# Side-chain replacements in a minibinder against Hymenobacter ferredoxin

The binder covers a mostly helical surface of ferredoxin from Hymenobacter, where leucines and a phenylalanine lie among threonines, a glutamine and several charged residues.

Target sequence: MFSRFPFFMLPRQQHVLNALASCATACDQCTTLGLASLPLQAHLRSFRLSRDCADLCRLAAAFLAREAEHTPHLLRECAELCRACADACTQFDTLQHRACTEACRRGEDACRTAFV

Starting sequence of the 73-residue minibinder: GHEEERARLEAELAGIQAPEMALFDEILGLGEQIEEHKGEDNAPREARLAELKEQWRVLVPQWFAVKRKLAAL

The predicted pose of the binder on its target:
């Protein structure tokens, strides 16, 4: 099967895949460790967004890896969720929240520039 | 072999993921209920939440251990 995405080089595809994987991992670690140790009430929204963001990043990575027809639409939505997750996590100053914020901002940028 | 071990670990992971997802949802749901009923008697909800957080504390390291083994294949 030939690539469906004109200008999409393997190094650029790998860059976006790496950003999505890093974002999903950071979000999982943020929810997993945070839910065990942090006050639940103050973190409800960030935990919801982090779980959603990790799930969407993994799905977007799967679409991108097999060059699914709707990949551009999914990446746009993923970018929006990465932004919302980063904004929610930047309100907290734990190591995991900082890592999640950074990974989500890189994920947003990677998603928005994948086809430029 | 390598392929057989991956299949076994993936089956183990699948058996953990459904309970993990349900536990996450119930914990967050209770957190939201406690916030919605602020100022009321939340002692039963808080007691249930403590039980679920203990289950979370036990379950999640098992999930990470399986994921670590899969990454090493």
């Amino acid at each position: 099967m030939f690539s469906r995405f004109p200008f999409f080089m393997l190094p650029r595809q790998q860059h976006v895949l790496n950003a999505l994987a890093s974002c999903a991992t950071a979000c999982d670690q943020c929810t997993t460790l945070g839910l065990a140790s942090l006050p639940l009430q103050a973190h409800l929204r960030s935990f919801r967004l982090s779980r959603d963001c990790a799930d969407l990043c993994r799905l977007a990575a799967a679409f991108l890896a097999r060059e699914a027809e709707h990949t551009p639409h999914l990446l746009r939505e993923c970018a929006e969720l990465c932004r919302a997750c980063a904004d929610a996590c930047t309100q907290f100053d734990t190591l995991q929240h900082r890592a999640c914020t950074e990974a989500c901002r890189r994920g947003e940028d990677a998603c928005r520039t994948a086809f430029v | 072999g390598h392929e057989e071990e991956r299949a076994r670990l993936e089956a183990e992971l699948a058996g953990i993921q459904a309970p993990e997802m349900a536990l996450f949802d119930e914990i967050l749901g209770l957190g939201e209920q406690i916030e919605e009923h602020k100022g009321e008697d939340n002692a039963p909800r808080e007691a249930r939440l403590a039980e679920l957080k203990e289950q979370w504390r036990v379950l999640v390291p098992q999930w990470f251990a399986v994921k670590r083994k899969l990454a090493a294949l």

All structures and outcomes here are predictions, with no affinity measurements behind them. Each round makes one replacement in the parent sequence, the best binder so far.

## Round 1

What does Ile34→Tyr do in the binder's first helix?

Result: The variant is predicted to bind more weakly. Both side chains rest against target Gln41, so the larger ring finds no new partner, though the contacts leave the decline unexplained. Ile34 stays.

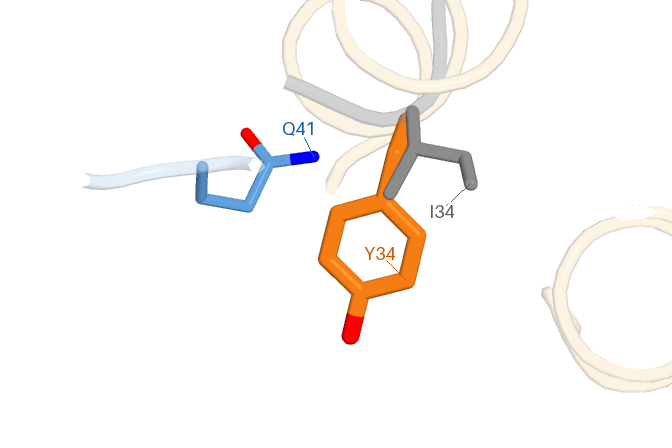
Ile34→Tyr beside target Gln41, with the old side chain gray, the new one orange and target residues blue. Each close-up shows one of several predicted models, with close polar atoms joined by dashes; some don't hold up in repeat predictions, and the text doesn't count them.

## Round 2

How does Trp63→Gln fare in the second helix?

Result: It outperforms the parent sequence in silico and is carried forward. Tryptophan only grazes target Asp28, and glutamine only grazes target Thr32, so direct contacts do not account for the gain.

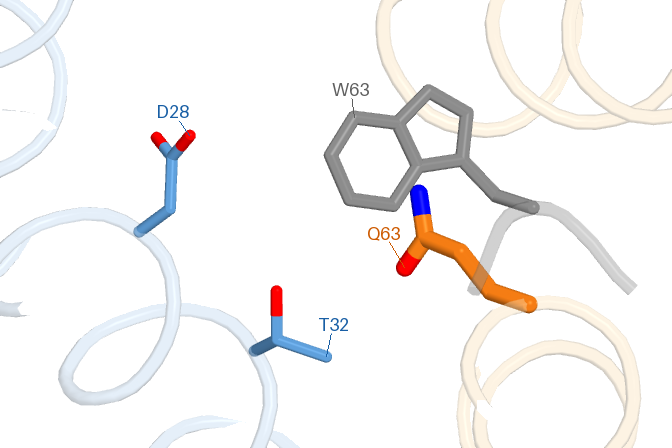
Trp63→Gln with target Asp28 and Thr32.

## Round 3

What follows from Gly31→Pro in the first helix?

Result: Predicted binding is far weaker, and Gly31 stays. Glycine's backbone hydrogen bond to target Gln41 gives way to proline contacts with target Leu40 and Leu44, while binder Asp25 replaces Glu20 as partner to target Arg51. Proline may crowd this close approach and distort the helix.

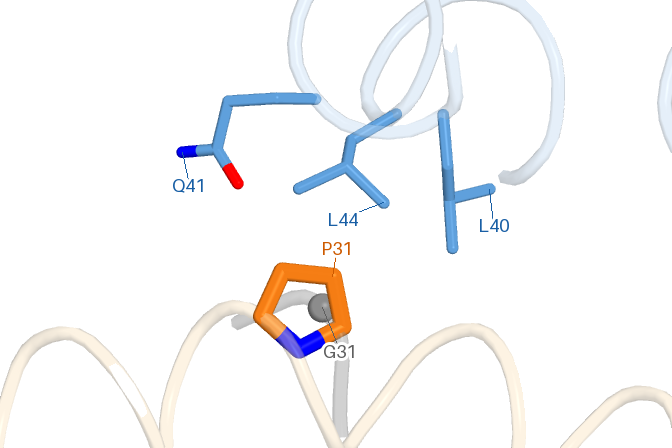
Gly31→Pro with target Leu40, Gln41 and Leu44.

## Round 4

How does Leu28→Arg, in the first helix, compare?

Result: It is far inferior by the score, so Leu28 remains. Leucine nestles against target Leu35, Leu40, Leu44 and Arg48, whereas the arginine variant cannot be placed reliably. A positive charge probably suits neither those leucines nor the target's arginine.

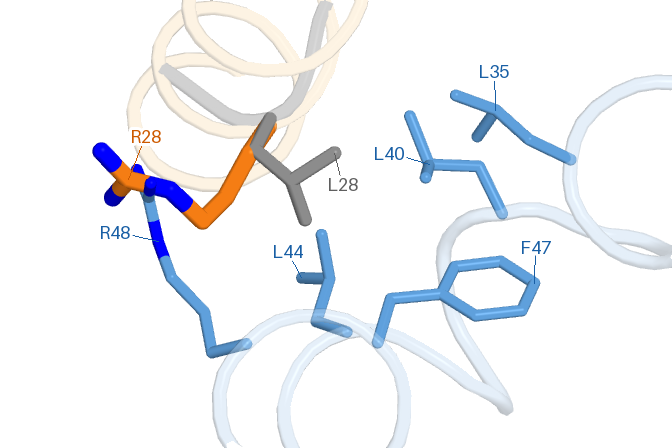
Leu28→Arg laid onto the parent's pose, with target Leu35, Leu40, Leu44, Phe47 and Arg48.

## Round 5

What happens when Glu32→Asp shortens a first-helix side chain?

Result: Predicted binding is about the same, and Glu32 stays. Aspartate keeps the salt bridge to target Arg48 but loses contact with target Leu44; binder Leu28 also parts from target Leu35. Neither loss appears costly here.

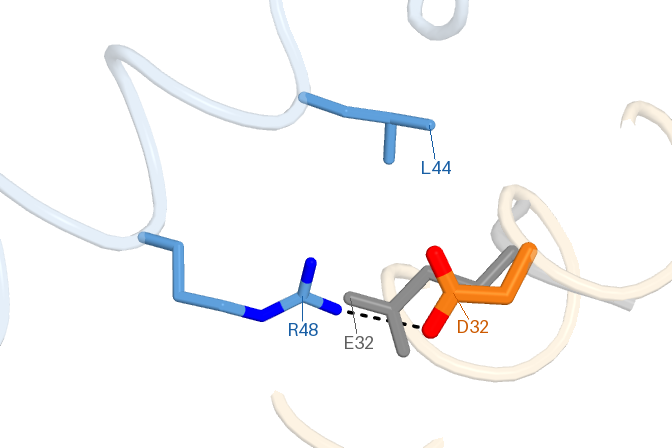
Glu32→Asp with target Leu44 and Arg48.

## Round 6

What is the effect of Gly31→Thr in the first helix?

Result: The variant underperforms badly in silico and is dropped. Threonine meets target Leu40, Gln41 and Leu44 but lacks glycine's backbone hydrogen bond. Binder Ile27 and Leu28 both lose target Leu40, suggesting that the added bulk disturbs neighboring packing.

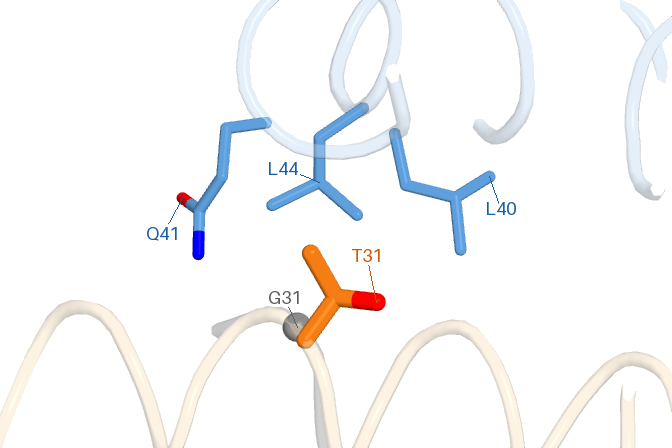
Gly31→Thr with target Leu40, Gln41 and Leu44.

## Round 7

How does the first helix respond to Met21→Arg?

Result: The variant is predicted to bind more tightly and becomes the parent sequence. Methionine only brushes target Arg51, while arginine forms a salt bridge with target Asp55. That attraction seems to outweigh the nearby positive charges of target Arg51 and Arg58.

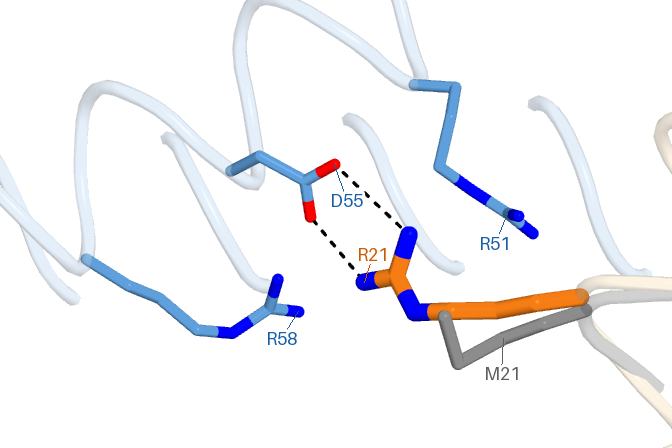
Met21→Arg with target Arg51, Asp55 and Arg58.

## Round 8

What does Glu35→Asp do in the first helix?

Result: The two designs are roughly level by the score, so Glu35 remains. Packing against target Gln41 becomes a hydrogen bond to it, and binder Leu28 gains target Phe47. Either acid seems to suit this polar neighbor.

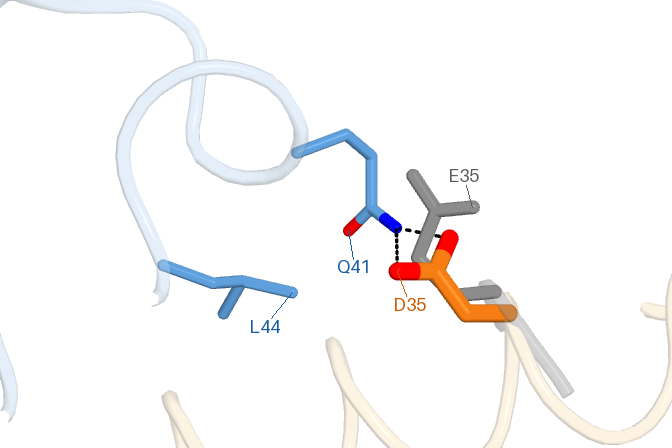
Glu35→Asp with target Gln41 and Leu44.

## Round 9

How does Ile27→Thr fare in the first helix?

Result: It underperforms in silico, and Ile27 stays. Isoleucine spans target Leu35 and Leu40, but the smaller, more polar threonine reaches only Leu40. Binder Leu28 also loses target Leu35, and binder Trp56 loses target Thr32. Thinner hydrophobic coverage is a likely cause.

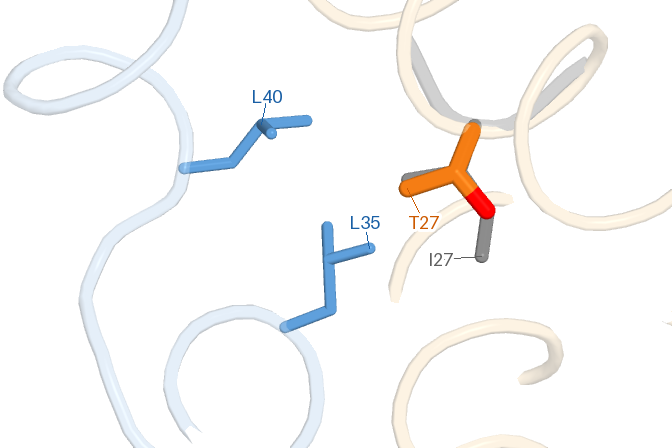
Ile27→Thr with target Leu35 and Leu40.

## Round 10

What comes of Trp56→Phe in the second helix?

Result: Predicted binding hardly changes, and Trp56 is kept. Both rings lie against target Thr32, Leu35 and Ala36, but phenylalanine cannot make tryptophan's hydrogen bond to the Thr32 backbone. The packing apparently matters more than that bond.

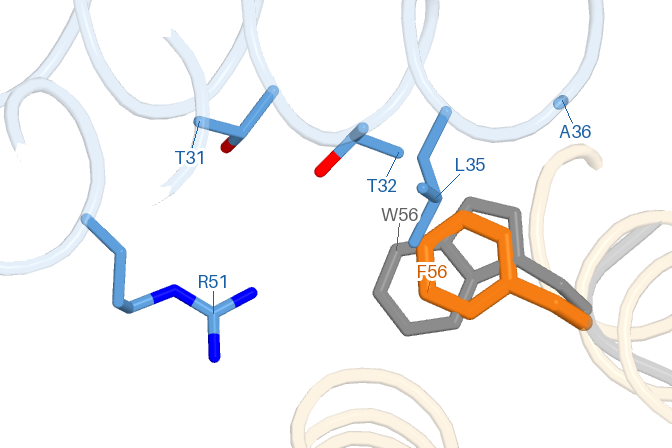
Trp56→Phe with target Thr31, Thr32, Leu35, Ala36 and Arg51.

## Round 11

What follows from Phe24→Glu in the first helix?

Result: The variant is inferior by the score, so Phe24 stays. Glutamate retains target Thr31 and Arg51 but loses the ring's hydrophobic partners, target Leu35 and Phe47. Binder Ile27 and Leu28 lose Leu35 too, and target Arg51 trades binder Glu20 for Asp25. A carboxylate seems a poor cover for this oily patch.

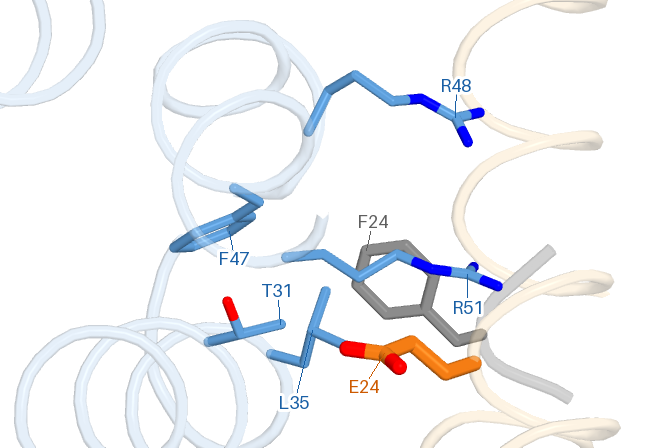
Phe24→Glu with target Thr31, Leu35, Phe47, Arg48 and Arg51.

## Round 12

How does Glu32→Asp compare now that the binder's first helix carries Arg21?

Result: It again roughly ties in silico and is not adopted. The salt bridge to target Arg48 survives while contact with target Leu44 goes, suggesting that either acid's reach suffices.

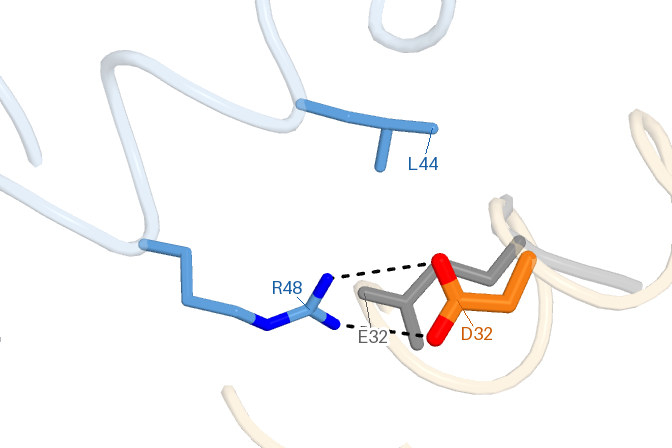
Glu32→Asp beside target Leu44 and Arg48.

## Round 13

What does Asp25→Ser do in the first helix?

Result: The variant is predicted to bind about equally well, and Asp25 stays. Aspartate pairs with target Arg48, whereas serine has no lasting target partner. This salt bridge looks dispensable, perhaps because binder Glu32 also engages that arginine.

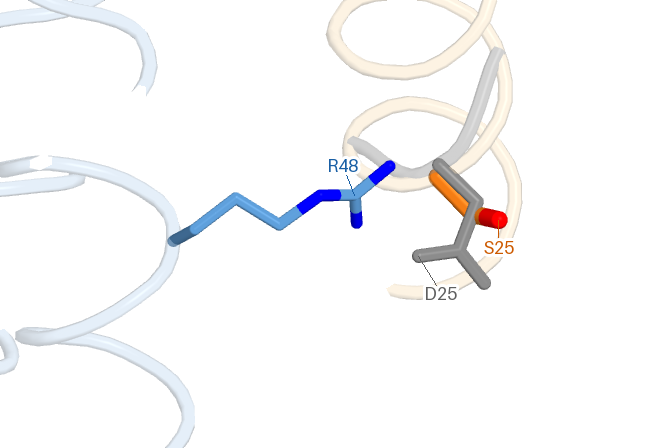
Asp25→Ser with target Arg48.

## Round 14

How does Lys53→Tyr fare in the second helix?

Result: Weaker binding is predicted, so Lys53 remains. Lysine's hydrogen bond to the backbone of target Leu38, in a loop, gives way to ring contact with target Leu35. Binder Leu28 exchanges target Leu35 for Phe47, and binder Trp56 loses its hydrogen bond. The new packing probably fails to repay these losses.

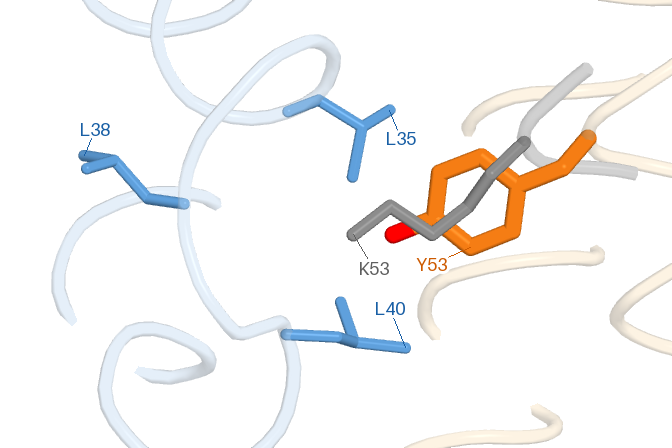
Lys53→Tyr with target Leu35, Leu38 and Leu40.

## Round 15

What comes of Gly31→His in the first helix?

Result: By the score it is far inferior, and glycine stays. Histidine touches target Leu40, Gln41 and Leu44 and bonds to the Gln41 backbone, but glycine's hydrogen bond disappears, and binder Ile27 and Leu28 lose target Leu40. As with proline and threonine, there seems to be too little room for a side chain.

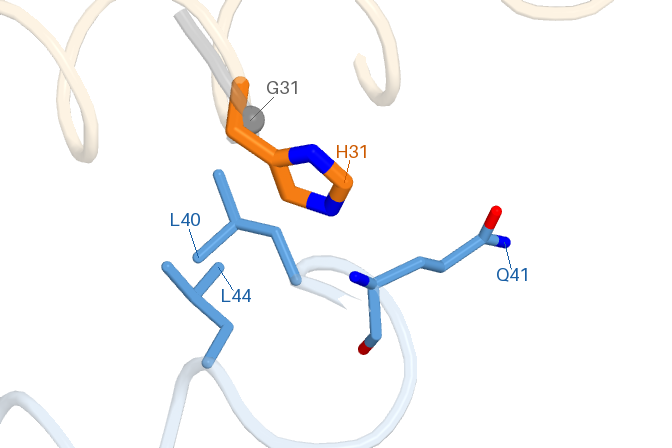
Gly31→His with target Leu40, Gln41 and Leu44.

## Round 16

What is the effect of Leu49→Val in the second helix?

Result: It is superior by the score and is kept. Both residues contact target Leu40. Elsewhere, binder Arg57 gains a hydrogen bond to the backbone of target Ala36, and binder Glu35 stops packing against target Gln41. That Arg57 bond also appears in variants that do not improve, so the cause remains uncertain.

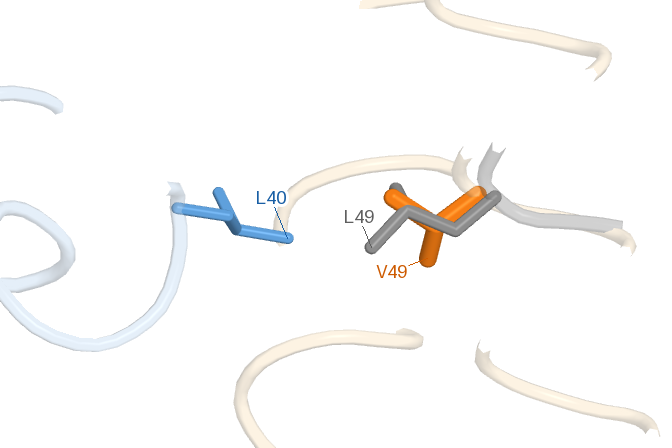
Leu49→Val with target Leu40.

## What this target wants from a binder

The best design carries Trp63→Gln, Met21→Arg and Leu49→Val. It is predicted to bind far more tightly than the start, with a confidently modelled interface.

Final sequence: GHEEERARLEAELAGIQAPERALFDEILGLGEQIEEHKGEDNAPREARVAELKEQWRVLVPQQFAVKRKLAAL

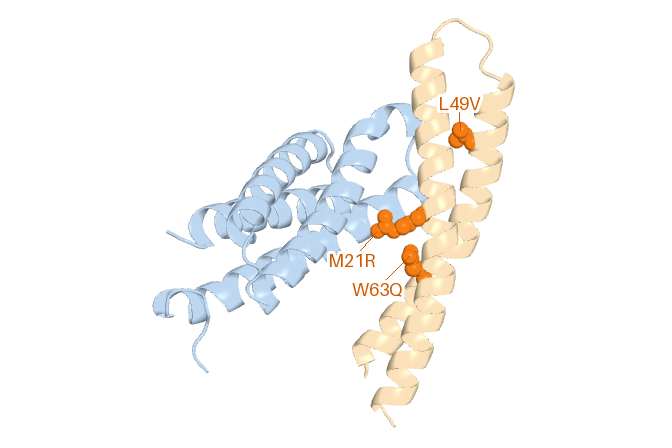
The final complex, with the target pale blue, the binder pale orange and the side chains that differ from the start as orange spheres.

The predictions favor hydrophobic side chains at binder positions 24, 27 and 28, covering target Leu35, Leu40, Leu44 and Phe47, with glycine at 31 to allow a close approach. Around this core, they favor binder Arg21 facing target Asp55, Lys53 reaching the target loop, valine over leucine at 49 and glutamine over tryptophan at 63. They accept either acid at binder positions 32 and 35, serine at 25, and tryptophan or phenylalanine at 56.

They argue most strongly against added bulk at binder position 31 and arginine at 28, and also against glutamate at 24, threonine at 27 and tyrosine at 34 or 53.